# A nanobody's three loops against a hemerythrin-like domain

The target, a hemerythrin-like domain-containing protein from Thioalkalivibrio: MPYLAWSDELDTHIPELDAQHRVMIEHVNRLAAAASSGSSRQIREAMAALADCVRQHFAFEERVLEMIDFAGLEEHRQTHRNILAELDDYRARLETASPAEAEELVDTLGPWVVEHIRHDDVDFGPTVREWLRDAAPPNDPFRQLVGDS

The starting binder, a 125-residue nanobody: QVQLQESGGGLVQPGGSLRLSCAASGFTLGYYYMSWVRQAPGEGREWVSYIGAGRGRTYYADSVKGRFTIARDNVKNTLYLLMDSLKSDDTAVYYCARKKAPLHSHPGDMDFAVWGQGTQVTVSS

Structure prediction before any mutation:
Amino acid sequence: MPYLAWSDELDTHIPELDAQHRVMIEHVNRLAAAASSGSSRQIREAMAALADCVRQHFAFEERVLEMIDFAGLEEHRQTHRNILAELDDYRARLETASPAEAEELVDTLGPWVVEHIRHDDVDFGPTVREWLRDAAPPNDPFRQLVGDS
Amino acid sequence: QVQLQESGGGLVQPGGSLRLSCAASGFTLGYYYMSWVRQAPGEGREWVSYIGAGRGRTYYADSVKGRFTIARDNVKNTLYLLMDSLKSDDTAVYYCARKKAPLHSHPGDMDFAVWGQGTQVTVSS
């Protein structure tokens, strides 16, 4: 049983965003399994993969917001920088955590990931969905970036 | 809208039992740290118990360990606090709360984003 299961309430209906959010949840679930195993190596590897996934996902969101000239782009970038700094601190704490501490730390990831997904849907989701709706299939560059099925 | 609504409080004799319920709407409980927090008359808020996201690890304040049980029903999207062996010291308004989702949050931190209205529990002999 995975730590987090996808449900329809997480759908933004922006295909590439939803795909990347699913991958992020998969990485969280792998880190949770690693923490349960008690293996410091597995924890370190899963955390590194999660950190890389988050960084790439944030870069994707910023490219999307740049393409549509989203008014909140700079605020969103600042939020991403703050989260990445928190993630660096979290990773350092996990490196020195006991097995019990590691389990406790990992328990914060579920709420964090879900809040990110929900924030995207509330903040820029409607605007991106409007742009996607207006993009000419299948060759519009915006559709290629966020929404080709 | 994100909302939490507590129920199930009341007057009970020492040694008695109560079950508190917290109905959640607008979000899935299982994705969040959910907590019970209580406030006795004239005192600050005191963390009682919480349940983690997903697999639902449970945590209890020392004052309630062995007597209280936190539980979550994902089908009904409802949080419970089962209180046994109640003492006069347990008299308080009990709140259901959803924790903020920072990466550095700890079980005992009072960092909550959403609160219910509270339900009164009175233990009186």

The site was largely helical and rich in acidic residues. The binder's CDR1 loop reached the target's N-terminal segment and Glu115, CDR2 faced Glu103 and Asp107, and CDR3 met a hydrophobic patch around Tyr90 and Trp112. Numbering runs sequentially along each chain, without an antibody scheme.

All structures and binding effects here came from prediction rather than measurement. Each design was made from the best one so far, the baseline, and compared with it.

## The CDR2 turn and the hydrophobic patch

G54Y was set against the starting baseline, and its predicted binding was far worse. The binder's Gly54 had only grazed target Tyr3, and the variant had no reliable pose. This turn may need glycine's small size or backbone freedom.

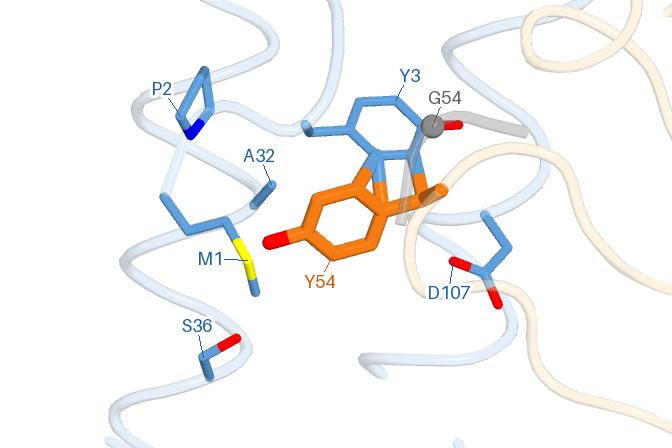
G54Y near target Tyr3, Ser36 and Asp107, with the old side chain gray, the new one orange and target residues blue. Throughout, dashed lines are the polar contacts of just the one model drawn; the description keeps to bonds found in a majority of the models.

L103V made for a much worse predicted binder. In CDR3, Leu103 had nestled against target Glu86, Leu87, Tyr90 and Trp112, its backbone hydrogen-bonding to Thr108. The variant could not be placed with confidence, perhaps because the shorter, beta-branched valine could not fill that patch.

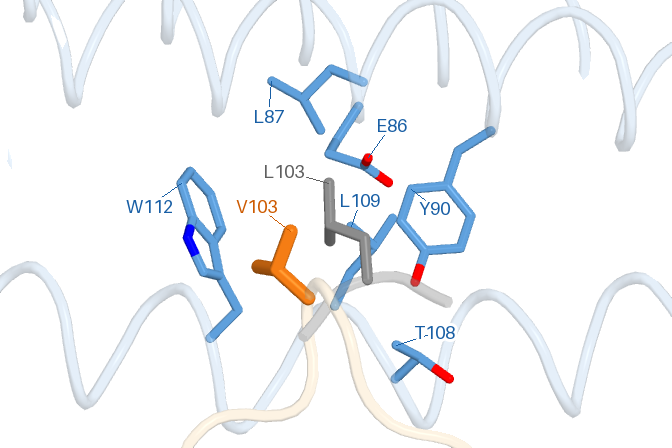
L103V beside target Leu87, Tyr90 and Trp112.

## Around the target's Glu104 and Glu115

Adding Y32L/P107R was expected to weaken binding greatly. CDR1's Tyr32 had lain against target Val114 and Glu115, hydrogen-bonding to the latter, while CDR3's Pro107 rested on target Glu104. Leucine cannot make that hydrogen bond, but with two mutations and no dependable pose, the blame could not be divided.

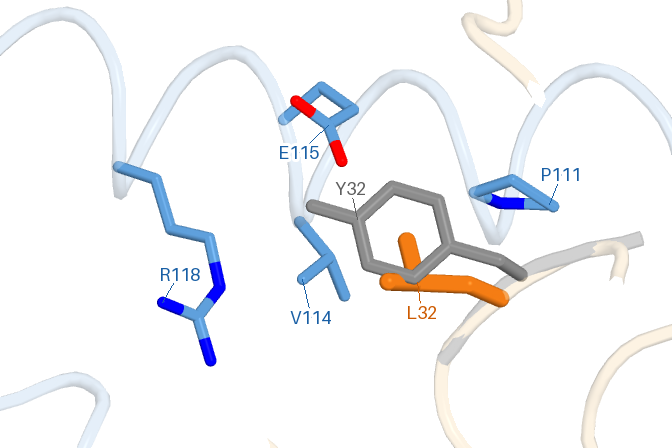
Y32L beside target Val114 and Glu115.

For P107G alone, the prediction was sharply reduced binding. The mutation removed the binder ring that had met target Glu104, and the pose became uncertain. Exchanging the most constrained residue for the most flexible may also have loosened CDR3.

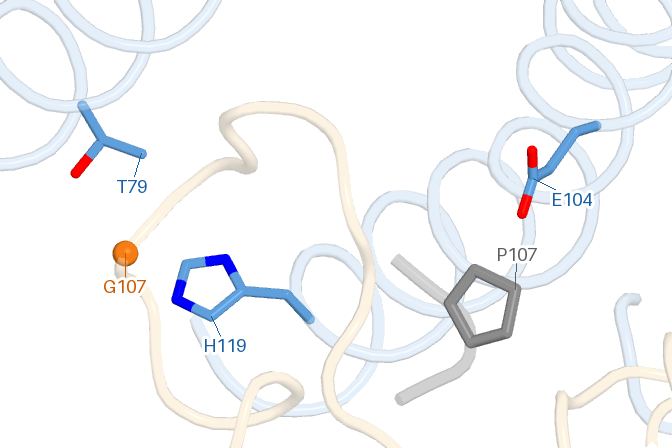
P107G laid onto the earlier design's pose, with target Thr79, Glu104 and His119.

## Beside the target's aromatic residues

G54K was strongly unfavorable for predicted binding. No clear arrangement replaced the light touch of binder Gly54 on target Tyr3. Flexible, charged lysine had now fared like aromatic tyrosine, suggesting a limit set by space or backbone shape.

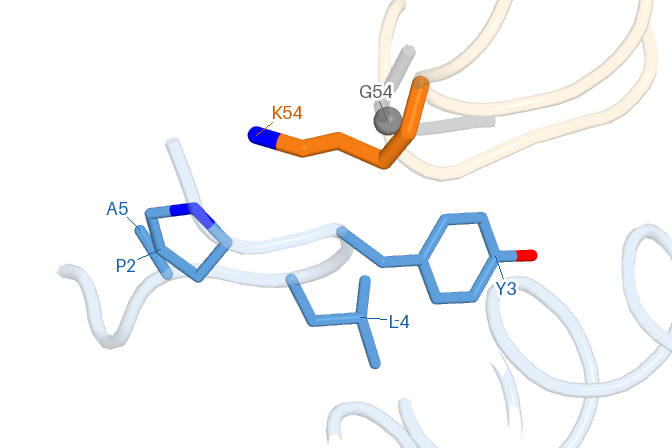
G54K near target Tyr3, Leu4 and Ala5.

Compared with the baseline, L103W was predicted to bind far worse. Binder Leu103's fit against target Leu87, Tyr90 and Trp112 gave way to an unresolved pose. Tryptophan offers more hydrophobic surface, so this result, taken with valine's, pointed to shape as the likely requirement.

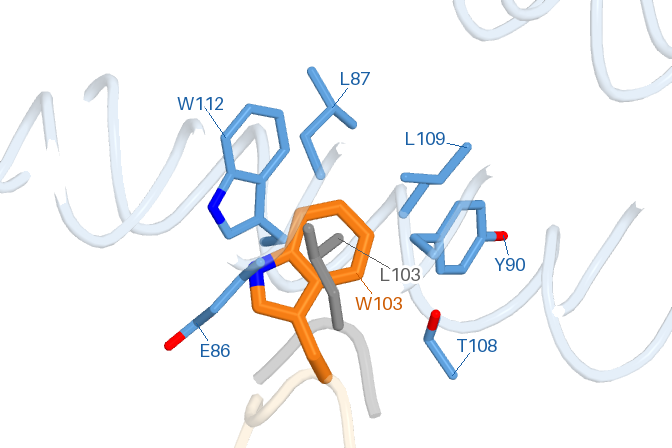
L103W beside target Leu87, Tyr90 and Trp112.

## The rim of CDR1

G26L made for a worse binder in the prediction. The binder's Gly26 had just brushed target Arg118, and the variant lacked a trustworthy pose. So faint a contact did not explain the loss.

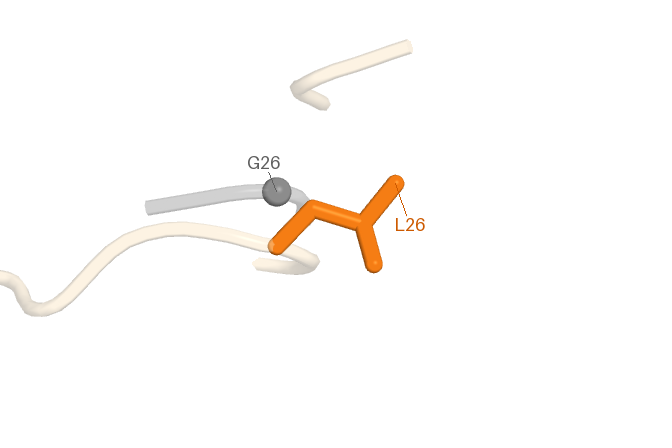
G26L, with no target residue close enough to draw.

## Facing the target's Asp107 and Arg93

Adding G52S/H104R was expected to tighten binding, and this design became the baseline. In CDR2, Gly52 had lacked a steady partner, whereas Ser52 sat against target Asp107. In CDR3, His104 had skimmed target Glu86 and Arg93, while Arg104 skimmed only Arg93. Serine may have filled a small gap, but neither mutation was tested alone.

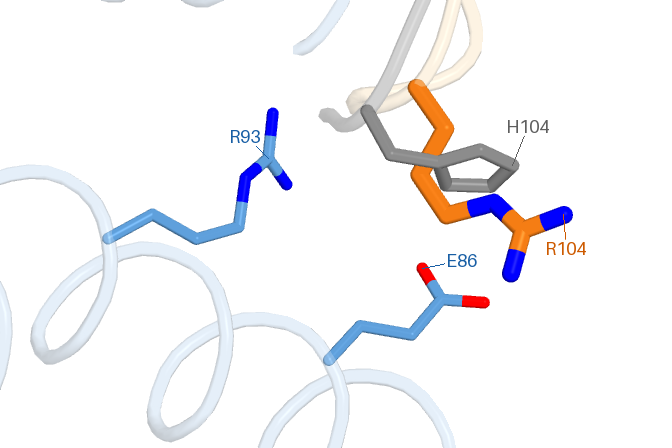
H104R near target Glu86 and Arg93.

The prediction for S52G/R57Y was a steep drop in binding. It removed the binder serine touching target Asp107, along with an arginine lying loosely by target Glu103 and Asp107. No convincing pose emerged. Losing positive charge beside two acids plausibly hurt, though the paired mutations left that unproven.

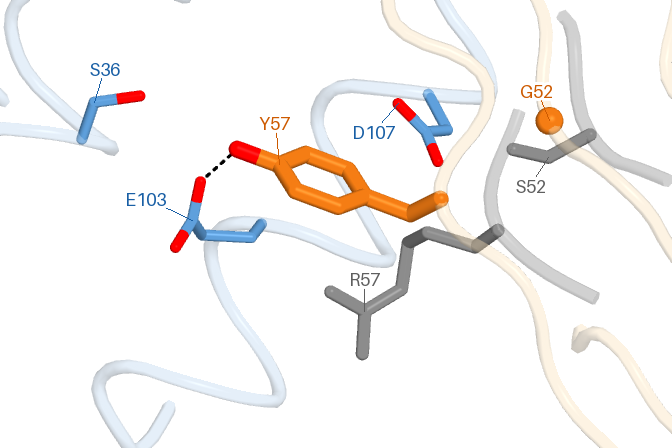
S52G/R57Y near target Glu103 and Asp107.

S52L was highly unfavorable for modelled binding. Where binder Ser52 had fitted against target Asp107, leucine left the complex poorly defined. A bulky, nonpolar group probably suited neither the space nor the neighboring carboxylate.

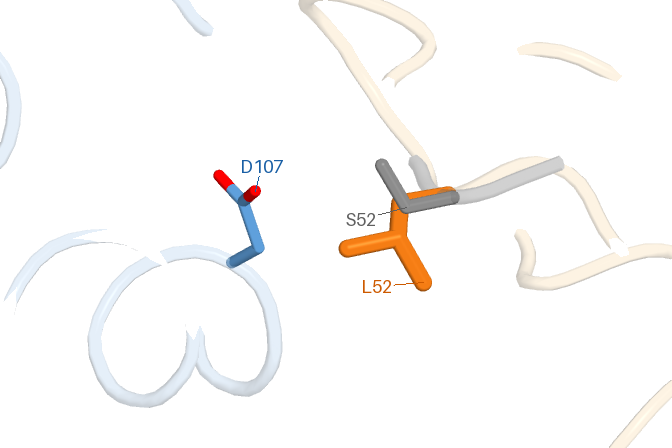
S52L beside target Asp107.

## CDR1 and the edge of CDR3

T28F/R104D was weighed against the baseline, and its computed binding was far worse, with no secure pose. Binder Thr28 had hydrogen-bonded to target Glu9 through both side chain and backbone, while binder Arg104 had lightly touched target Arg93. Either the lost hydroxyl or the added negative charge near an acidic surface could have been responsible.

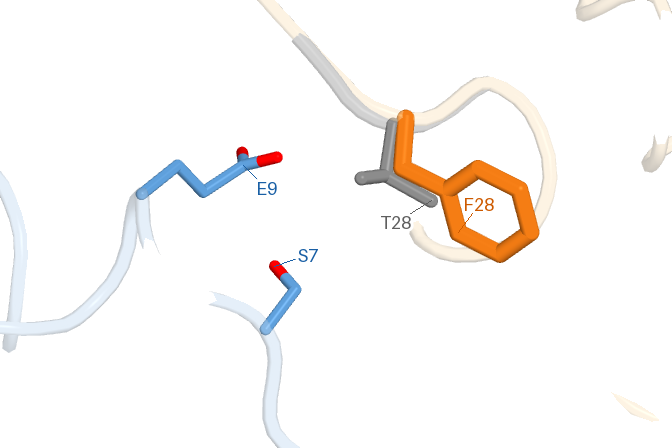
T28F laid onto the earlier design's pose, with target Ser7 and Glu9.

Y32D made for a far poorer predicted binder, whose placement was uncertain. The binder's Tyr32 had offered a ring to target Val114 and Glu115, plus a hydrogen bond to that glutamate. Aspartate probably sacrificed the packing while setting one acid against another.

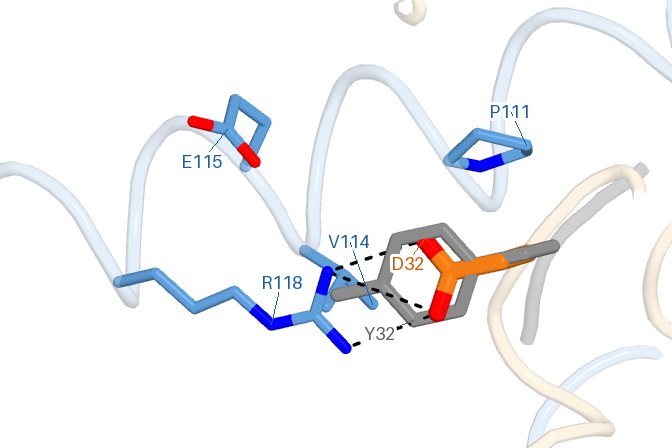
Y32D beside target Val114 and Glu115.

Introducing Y31T was expected to make binding much weaker. Binder Tyr31 had pressed against target Leu4, Glu9, Leu10 and Val114, hydrogen-bonding to Ser7 and to the backbones of Ala5 and Ser7. Threonine gave no reliable pose. It kept a hydroxyl but presumably lacked the reach and surface for this network.

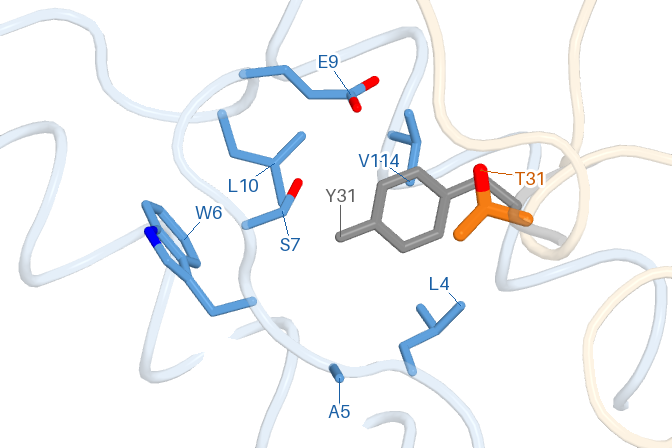
Y31T laid onto the earlier design's pose, with target Ala5, Ser7, Leu10 and Val114.

## Along CDR3

For L103F/P107H, the prediction was greatly reduced binding and an unsettled pose. Binder Leu103 had still occupied the patch at target Tyr90 and Trp112, while Pro107 had no consistent contact in this baseline. A poorly fitting ring, an altered loop shape or both might have accounted for the loss.

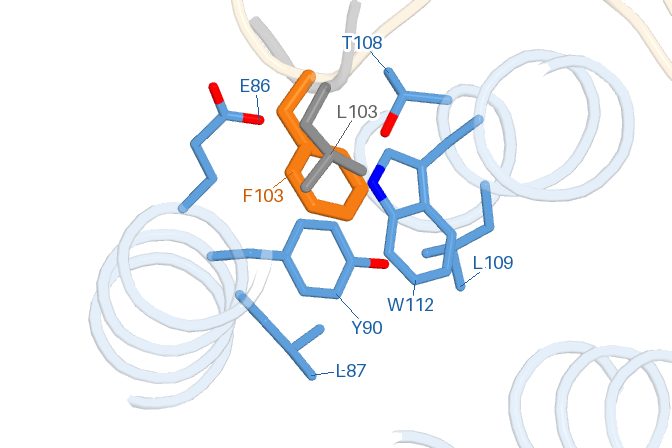
L103F beside target Leu87, Tyr90 and Trp112.

A101P was very unfavorable for predicted binding. The binder's small Ala101 had tucked against target Pro111 and Glu115, and the variant could not be positioned reliably. Proline restricts the backbone and removes its amide hydrogen, which may have distorted the loop.

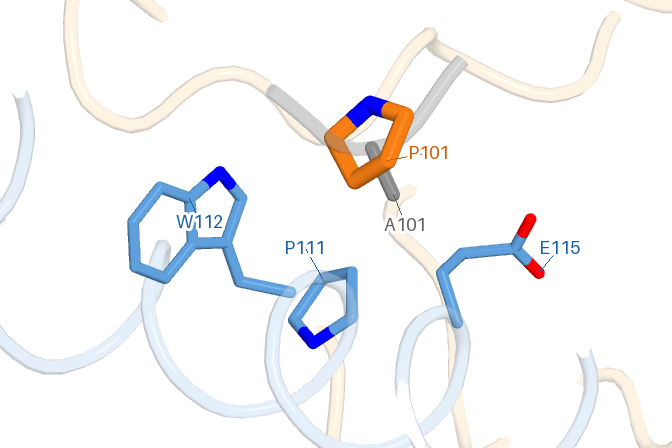
A101P near target Pro111, Trp112 and Glu115.

Set against the baseline, P102T was predicted to bind far better, and it was carried forward. Binder Pro102 had made no lasting contact, and Thr102 only grazed target Glu86 and Thr108. Its neighbor Leu103, however, gained packing against target Thr108 and Leu109 and a backbone hydrogen bond to Glu86. Releasing the proline's constraint probably let the leucine settle more fully.

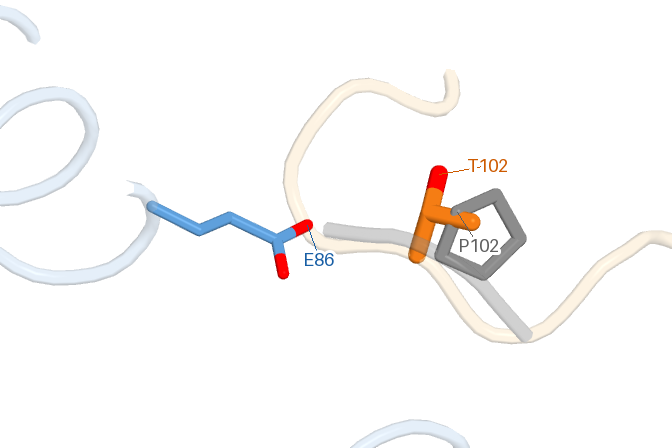
P102T near target Glu86.

## Around the target's Asp107 and Thr108

Y33N made for a better predicted binder and joined the baseline. CDR1's Tyr33 had leaned on target Asp107, whereas the smaller Asn33 hydrogen-bonded to that residue's backbone, a natural job for an amide. Elsewhere, binder Arg104 came to rest against target Arg93 despite their like charges. Binder Tyr31 lost its contact with target Leu4, and binder Arg55 its hydrogen bond to target Ser36, so the gain may have reflected a wider adjustment.

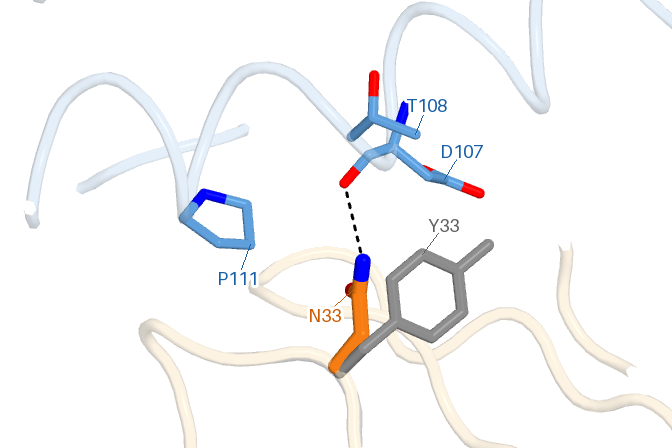
Y33N near target Asp107, Thr108 and Pro111.

Adding T102H was expected to leave binding about the same, so the baseline kept Thr102. Both binder residues made only glancing contact with target Thr108. Their equivalence suggested that being rid of proline mattered more than threonine's particular chemistry.

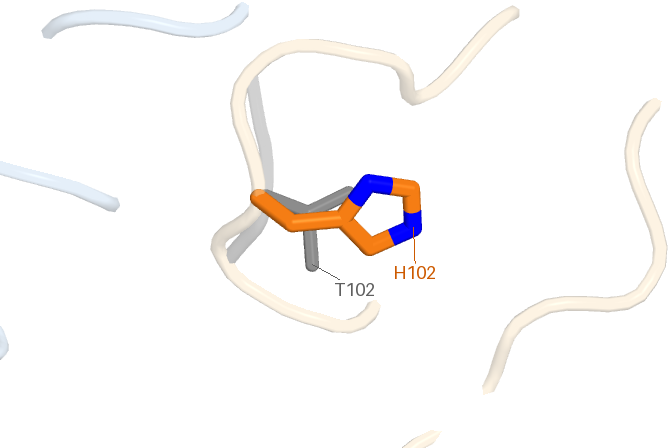
T102H, with no target residue close enough to draw.

## The whole interface

The best design carried Y33N/G52S/P102T/H104R. It had a confidently modelled interface and was predicted to bind far better than the start.

Its sequence: QVQLQESGGGLVQPGGSLRLSCAASGFTLGYYNMSWVRQAPGEGREWVSYISAGRGRTYYADSVKGRFTIARDNVKNTLYLLMDSLKSDDTAVYYCARKKATLRSHPGDMDFAVWGQGTQVTVSS

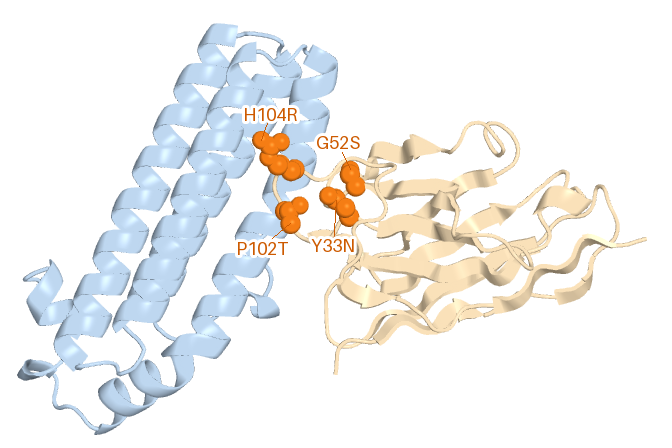
The final complex, with the target pale blue, the binder pale orange and the side chains changed from the start as orange spheres.

For this target, the predictions favored a binder anchored by Leu103 in the hydrophobic patch, Tyr31 against the N-terminal segment, and Tyr32 against target Val114 and Glu115. Polar partners met the surrounding acids. In the final model, binder Thr28 hydrogen-bonded to target Glu9, binder Arg55 and Arg57 formed salt bridges in the Glu103 and Asp107 patch, and binder Arg104 paired with target Asp89, although none of these roles was tested in isolation.

The predictions also favored compact polar residues at binder positions 33 and 52, beside target Asp107. Loop shape appeared to matter too, with glycine preferred at binder positions 26 and 54, alanine at 101, proline at 107, and threonine or histidine over proline at 102. They argued against resizing the leucine anchor, shortening either anchoring tyrosine, adding bulk at 52 or 54, or placing proline at 101.